Designing a minibinder for a Bacteroidota lipocalin family protein

This site poses a problem of mixed chemistry: greasy side chains lie among acids, a lysine and loops rich in small residues. An 83-residue helical binder has to cover the nonpolar patches while accommodating the polar groups beside them.

Target: MKKIIFTVFSICILFSCSNDDESTTTEFDAKQYPQKWQLIEMTGSIANVPPTRGNDMEWQEYYILQSNKTFIKSREVNSEITEATGTYKFITLSDDTYIELLYPSNNILIGNCTAEHKELIRVNTNDKLTGTWAACDGPGLFYQRIE

Starting binder: EKKKEKLIKILKEFIEFVKKNGINADKLETLLILAEYGVISEEALKKMIRKHFERVMRKLEEDGYISISKQLKKLKKKFEKIA

Co-folded model of the target and the binder:
Amino acid sequence: MKKIIFTVFSICILFSCSNDDESTTTEFDAKQYPQKWQLIEMTGSIANVPPTRGNDMEWQEYYILQSNKTFIKSREVNSEITEATGTYKFITLSDDTYIELLYPSNNILIGNCTAEHKELIRVNTNDKLTGTWAACDGPGLFYQRIE
Amino acid sequence: EKKKEKLIKILKEFIEFVKKNGINADKLETLLILAEYGVISEEALKKMIRKHFERVMRKLEEDGYISISKQLKKLKKKFEKIA
Repeated sequence: MKKIIFTVFSICILFSCSNDDESTTTEFDAKQYPQKWQLIEMTGSIANVPPTRGNDMEWQEYYILQSNKTFIKSREVNSEITEATGTYKFITLSDDTYIELLYPSNNILIGNCTAEHKELIRVNTNDKLTGTWAACDGPGLFYQRIE
Repeated sequence: EKKKEKLIKILKEFIEFVKKNGINADKLETLLILAEYGVISEEALKKMIRKHFERVMRKLEEDGYISISKQLKKLKKKFEKIA
């Protein structure tokens, strides 16, 4: 009988609204500081392993960009917080905007493809960033502006 | 110096190859950005280019595109002479 098909349609409707609530529709001023960028999604290099999000991620992380061209990076692993600071600048490479972050020394928070104390992060939109560490088999790291 | 520029040239040829064949080039283009801006070492660049050749060739063969994979193997041989 065709009653089962009718029930499946009802279930699909219930899930569509929650995804829009996670996506901030607030337009952030790109020139307003401080800016807080929250890690919202991680991917790996292993095929058929889905991305992790929220509390399922291996760590929690954010950047704070400040108007004086300094930044704070904060990472929480198992309730233990590690922080680092440095300077940043925006640069244009091949028609895309990047944030170059320079650290005073090596530390465990740096996710890059070199031995230098630098990170390069792509600016996808006014409210989304993507790390570049995945280019050398690091994790895929995706950030959303929240302040 | 000269080796890194030859590697970048091969990487550009590889990017053109994957785009021509409808293969996603995003990771290779990011790798090129890192190489040209100078934020990846020559050794890491060689290692990553080699891994991408192997990954793309494997994917092509798994999907049944054996002839395209053989064409890519010719470019990989050109890369190995430099690396």

Every structure here, and every gain, loss or tie, is a computational estimate rather than a measurement. Mutations are always in the binder, and target residues are labelled as such. The starting binder is the first lead.

1. Q: In helix 2, L34 contacts target C113 and L120, while Y37 covers target I91, L93 and L120 and hydrogen-bonds to E100. M48, in helix 3, meets target C136 and D137. What does L34F/Y37L/M48Q do?
A: Predicted binding is greatly reduced. No reliable pose emerges, so the contacts cannot identify a cause.

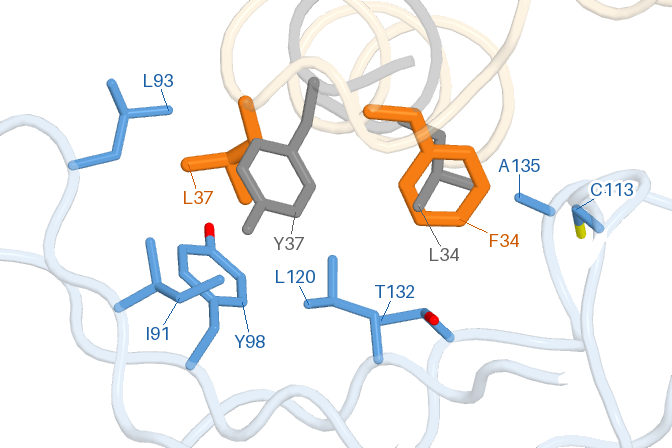
Y37L and L34F near target L93, C113 and L120, with old side chains gray, new ones orange and target residues blue. Throughout, dashed lines are the polar contacts of just the one model drawn; the description keeps to bonds found in a majority of the models.

2. Q: What if Y37N alone replaces that same tyrosine?
A: Predicted binding is reduced. N37 retains only target L93, probably being too short to cover the nonpolar patch or reach E100.

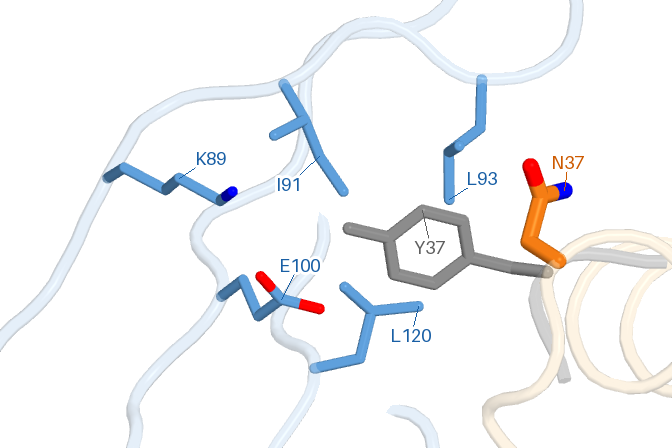
Y37N with target I91, L93, E100 and L120.

3. Q: L31 grazes target A135, loop residue I40 rests on target C113, and M48 meets target C136 and D137. How does L31I/I40A/M48Q fare?
A: Predicted binding is sharply reduced, with no dependable pose. M48Q recurs from design 1, but is never tested alone.

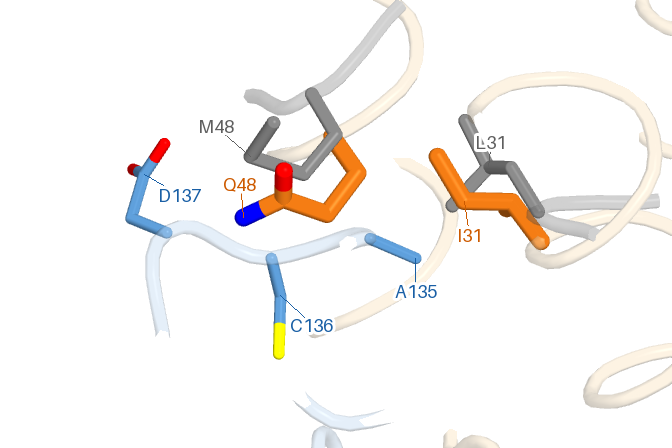
M48Q and L31I near target A135, C136 and D137.

4. Q: I33 lies against target L93 and Y98. What follows from I33D/I40A/M48P, which also alters the contacts with target C113, C136 and D137?
A: The result is reduced predicted binding. D33 gains hydrogen bonds to target S94 and Y98 but approaches the like-charged D96. A40 only skims target T114, and P48 keeps just C136. Repulsion, lost packing and proline's strain on a helix could all contribute.

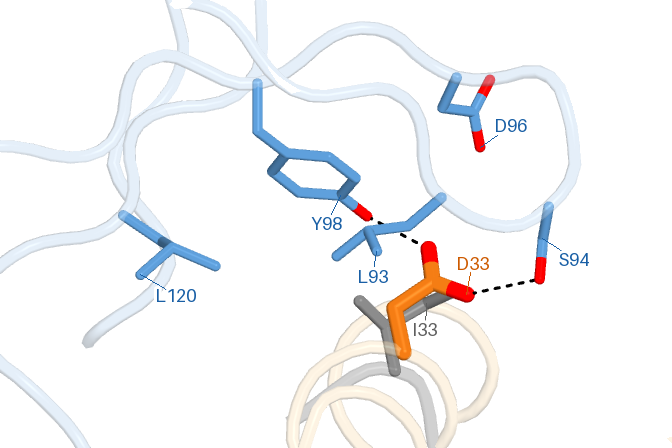
I33D with target L93, S94, D96 and Y98.

5. Q: L31 and G38 brush target A135 and E116 respectively, and M48 meets target C136 and D137. What about L31F/G38E/M48F?
A: Predicted binding is greatly reduced. F31 reaches target C113 and A135, but F48 leaves C136 and D137, and E38 only grazes E116. Losing the position 48 contacts, or the loop's flexible glycine, may outweigh the added packing.

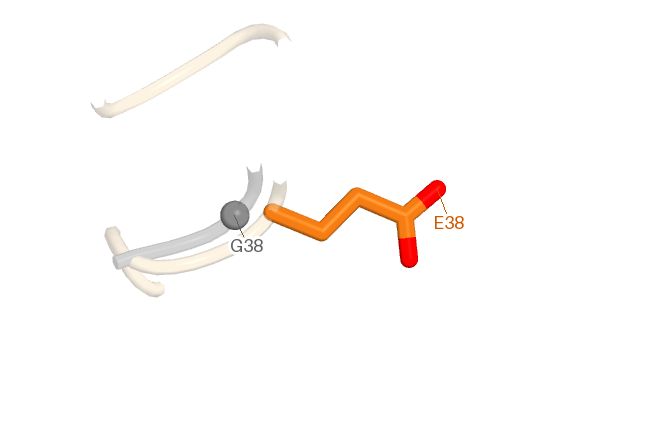
G38E, with no target residue close enough to draw.

6. Q: K27 has no stable partner, Y37 covers the patch around target L93, and M48 meets target C136 and D137. What does K27R/Y37N/M48V do?
A: Predicted binding is improved, making this the current lead. R27 hydrogen-bonds to the backbone of target G44, A134 and G138, as suits arginine's multiple donors. The pose shifts: N37 bonds to target S94, V48 holds C136, and binder H52 bonds to the target A135 backbone, while I40's packing and R55's salt bridge lapse. Y37N was unfavorable alone, so its companions or the new pose probably compensate.

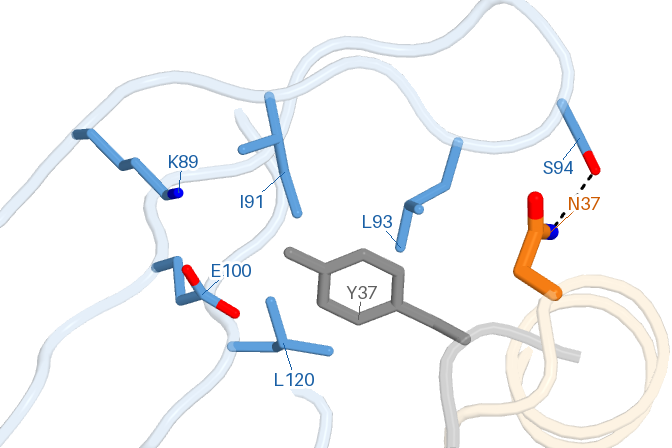
Y37N with target L93, S94, E100 and L120.

7. Q: Loop residue V39 touches target L120. What is the effect of V39E?
A: With predicted binding improved, this becomes the current lead. E39 keeps L120 and forms a salt bridge with target K118, which apparently outweighs the nearby acid E100.

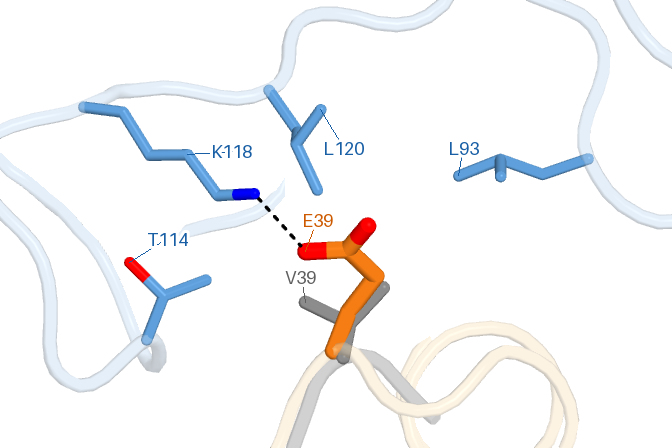
V39E with target K118 and L120.

8. Q: R27 bonds to the target backbone, E36 grazes target S94, and E39 pairs with target K118. How does R27K/E36R/E39K compare?
A: Predicted binding is reduced. R36 bonds to target S94 and K39 pairs with E100, but K27 loses the backbone bonds. The new pairings seemingly cannot replace that network and the K118 bridge.

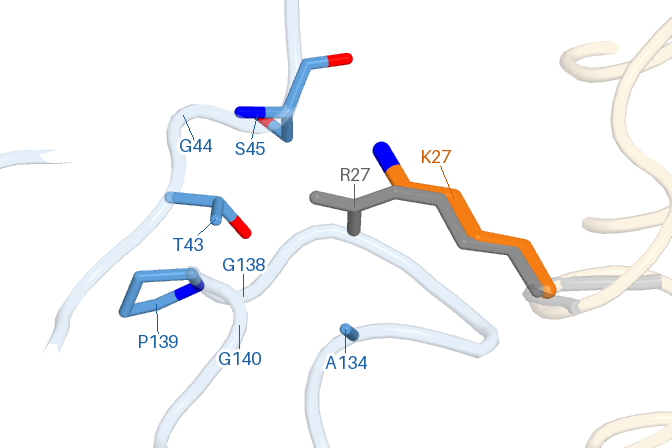
R27K with target G44, S45, A134 and G138.

9. Q: A44, in helix 3, makes no lasting target contact. What does A44Y do?
A: Predicted binding is essentially unchanged, and the lead stands. Y44 lies against target C113 and C136 and hydrogen-bonds to D137, so added contacts need not bring a gain.

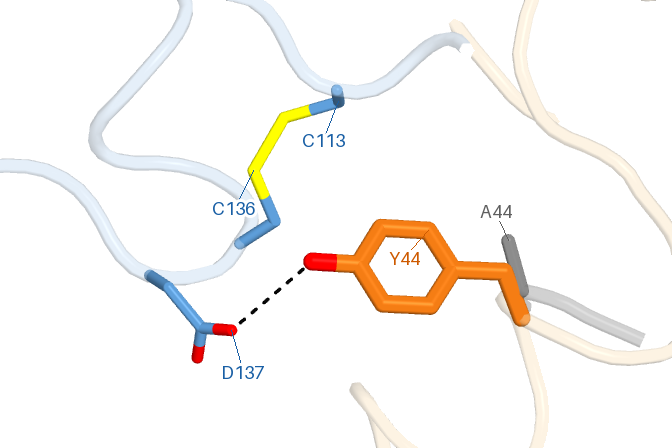
A44Y with target C113, C136 and D137.

10. Q: L34 rests on target C113, while E36 and D63 brush target S94 and N48. What comes of L34R/E36D/D63L?
A: Predicted binding is heavily reduced, and no trustworthy pose remains. Burying arginine at a nonpolar contact is a plausible cause, though not an isolated one.

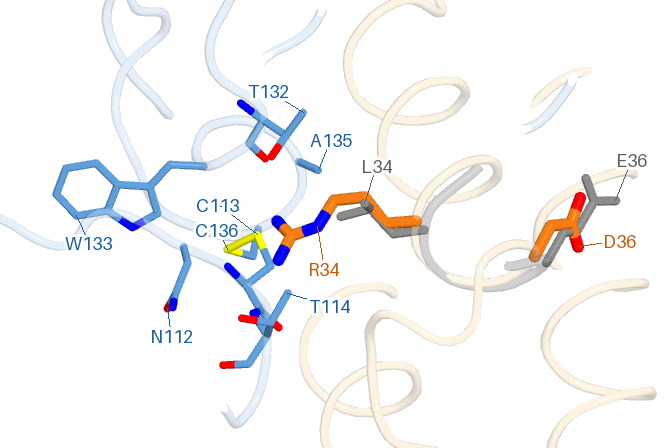
L34R and E36D, overlaid on the lead's pose, near target C113, T132 and A135.

11. Q: I40, R55 and D63 lightly touch target C113, S45 and N48 respectively. How does I40L/R55V/D63L fare?
A: It leaves predicted binding about unchanged, and is not kept. L40 settles against target C113, V55 meets I46, and L63 has no partner. These positions appear tolerant, making D63L a less likely culprit in design 10.

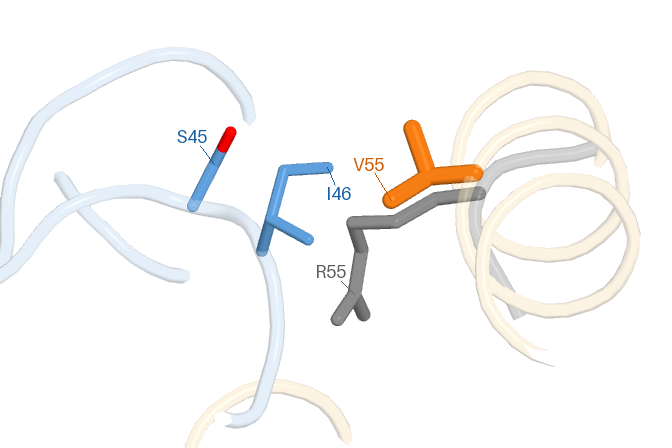
R55V with target S45 and I46.

12. Q: H52 hydrogen-bonds to the backbone of target A135. What does H52K do?
A: Predicted binding is effectively unchanged, so histidine stays. K52 and R55 both pair with target D137, but the H52 bond and R27's bond to target A134 disappear, perhaps an even trade.

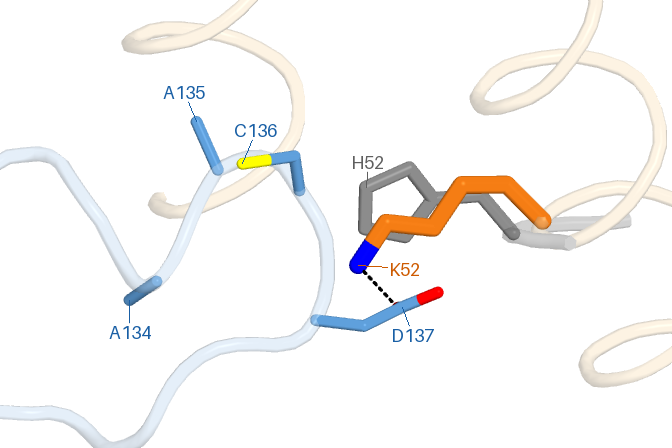
H52K with target A134, A135 and D137.

13. Q: R55 skims target S45. What happens with R55M?
A: Predicted binding stays about the same, as does the lead. M55 also skims S45, suggesting the charge matters little in this pose.

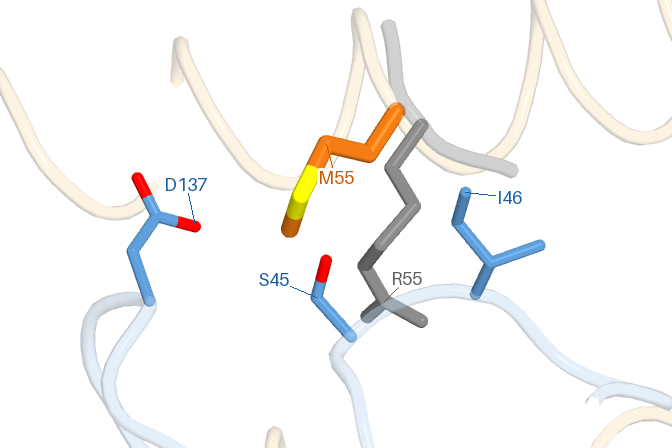
R55M with target S45, I46 and D137.

14. Q: E36 has only a glancing contact with target S94. What about E36A?
A: Predicted binding is practically unchanged, and the mutation is dropped. A36 loses that contact, which probably contributed little.

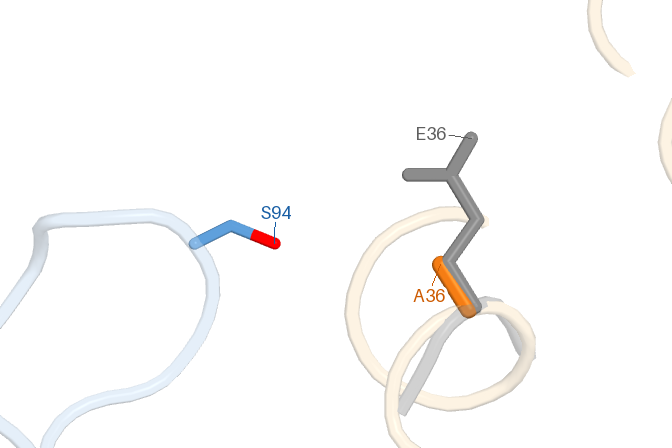
E36A with target S94.

15. Q: I33 contacts target L93 and S94, A44 has no partner, and K59 lies against target N48. What does I33V/A44Y/K59M do?
A: Predicted binding is improved, and this design becomes the current lead. V33 adds target Y98, Y44 covers C113 and C136, and M59 meets A47. Binder L31 and R55 also settle against target A135 and S45. Better overall packing is the likely reason; since A44Y was neutral alone, the gain seems to need one or both companions.

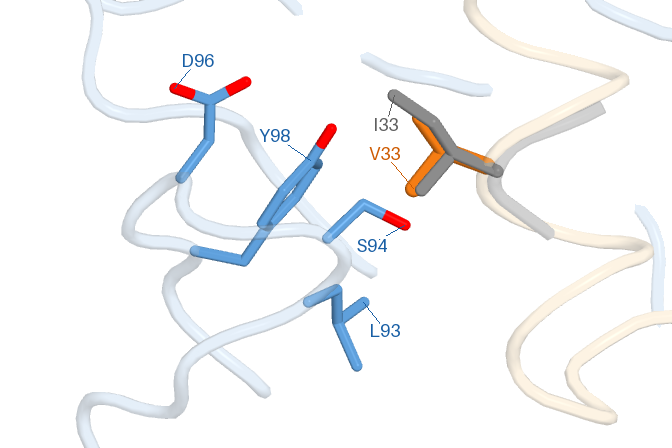
I33V with target L93, S94 and Y98.

16. Q: K51, R58 and K70 have no persistent target contacts. How does K51R/R58K/K70E compare?
A: Predicted binding is roughly unchanged, so the lead holds. Only R51 finds a partner, target D137, and water may weaken that salt bridge.

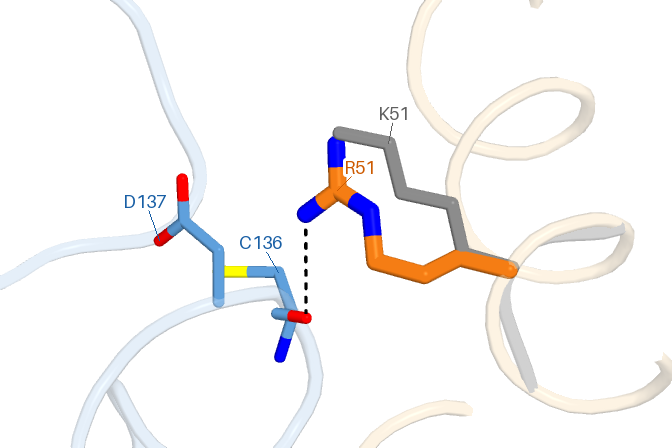
K51R with target C136 and D137.

17. Q: R27 bonds to the backbone of target G44, A134 and G138, L31 rests on target A135, and E36 brushes target S94. What does R27E/L31Q/E36D do?
A: Predicted binding is greatly reduced. Q31 and D36 keep similar contacts, but E27 loses the backbone bonds, and binder T30 and L34 lose their packing on target A135 and C113. Glutamate cannot donate hydrogen bonds as arginine does, which probably contributes, though three residues change together.

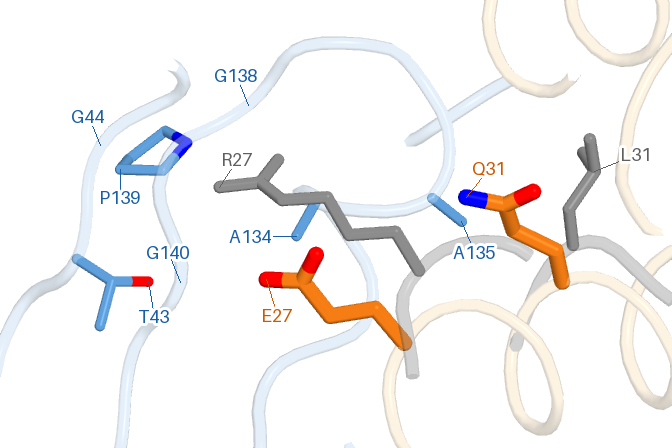
R27E and L31Q near target G44, A134, A135 and G138.

The best overall is design 15, carrying K27R/I33V/Y37N/V39E/A44Y/M48V/K59M. Its interface is confidently modelled, and its predicted binding is greatly improved over the start.

Final binder: EKKKEKLIKILKEFIEFVKKNGINADRLETLLVLAENGEISEEYLKKVIRKHFERVMRMLEEDGYISISKQLKKLKKKFEKIA

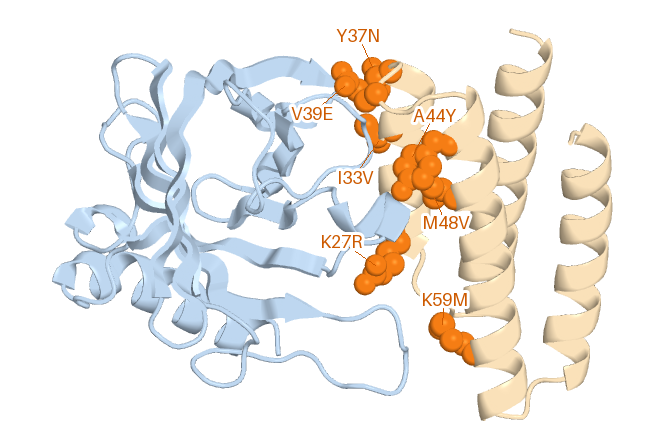
The final complex, with the target pale blue, the binder pale orange and side chains that differ from the start as orange spheres.

The predictions favor a nonpolar core flanked by well-placed polar groups. Arginine at binder position 27 engages the backbone of target G44, A134 and G138, and glutamate at 39 pairs with target K118, the only mutation that improves predicted binding when tried alone. Between them, T30 and L31 cover target A135, V33 meets target L93 and Y98, and L34, Y44 and V48 enclose target C113 and C136. H52 bonds to the target backbone, and M59 extends the packing to target A47. Asparagine at 37 suits target S94 only in the shifted pose.

The predictions disfavor designs that replace R27, put an acid at 33 near target D96, or put a bulky or charged residue at 34, although each was tested alongside other mutations. Positions 36 and 55 appear tolerant, and extra salt bridges to target D137 bring no evident predicted gain.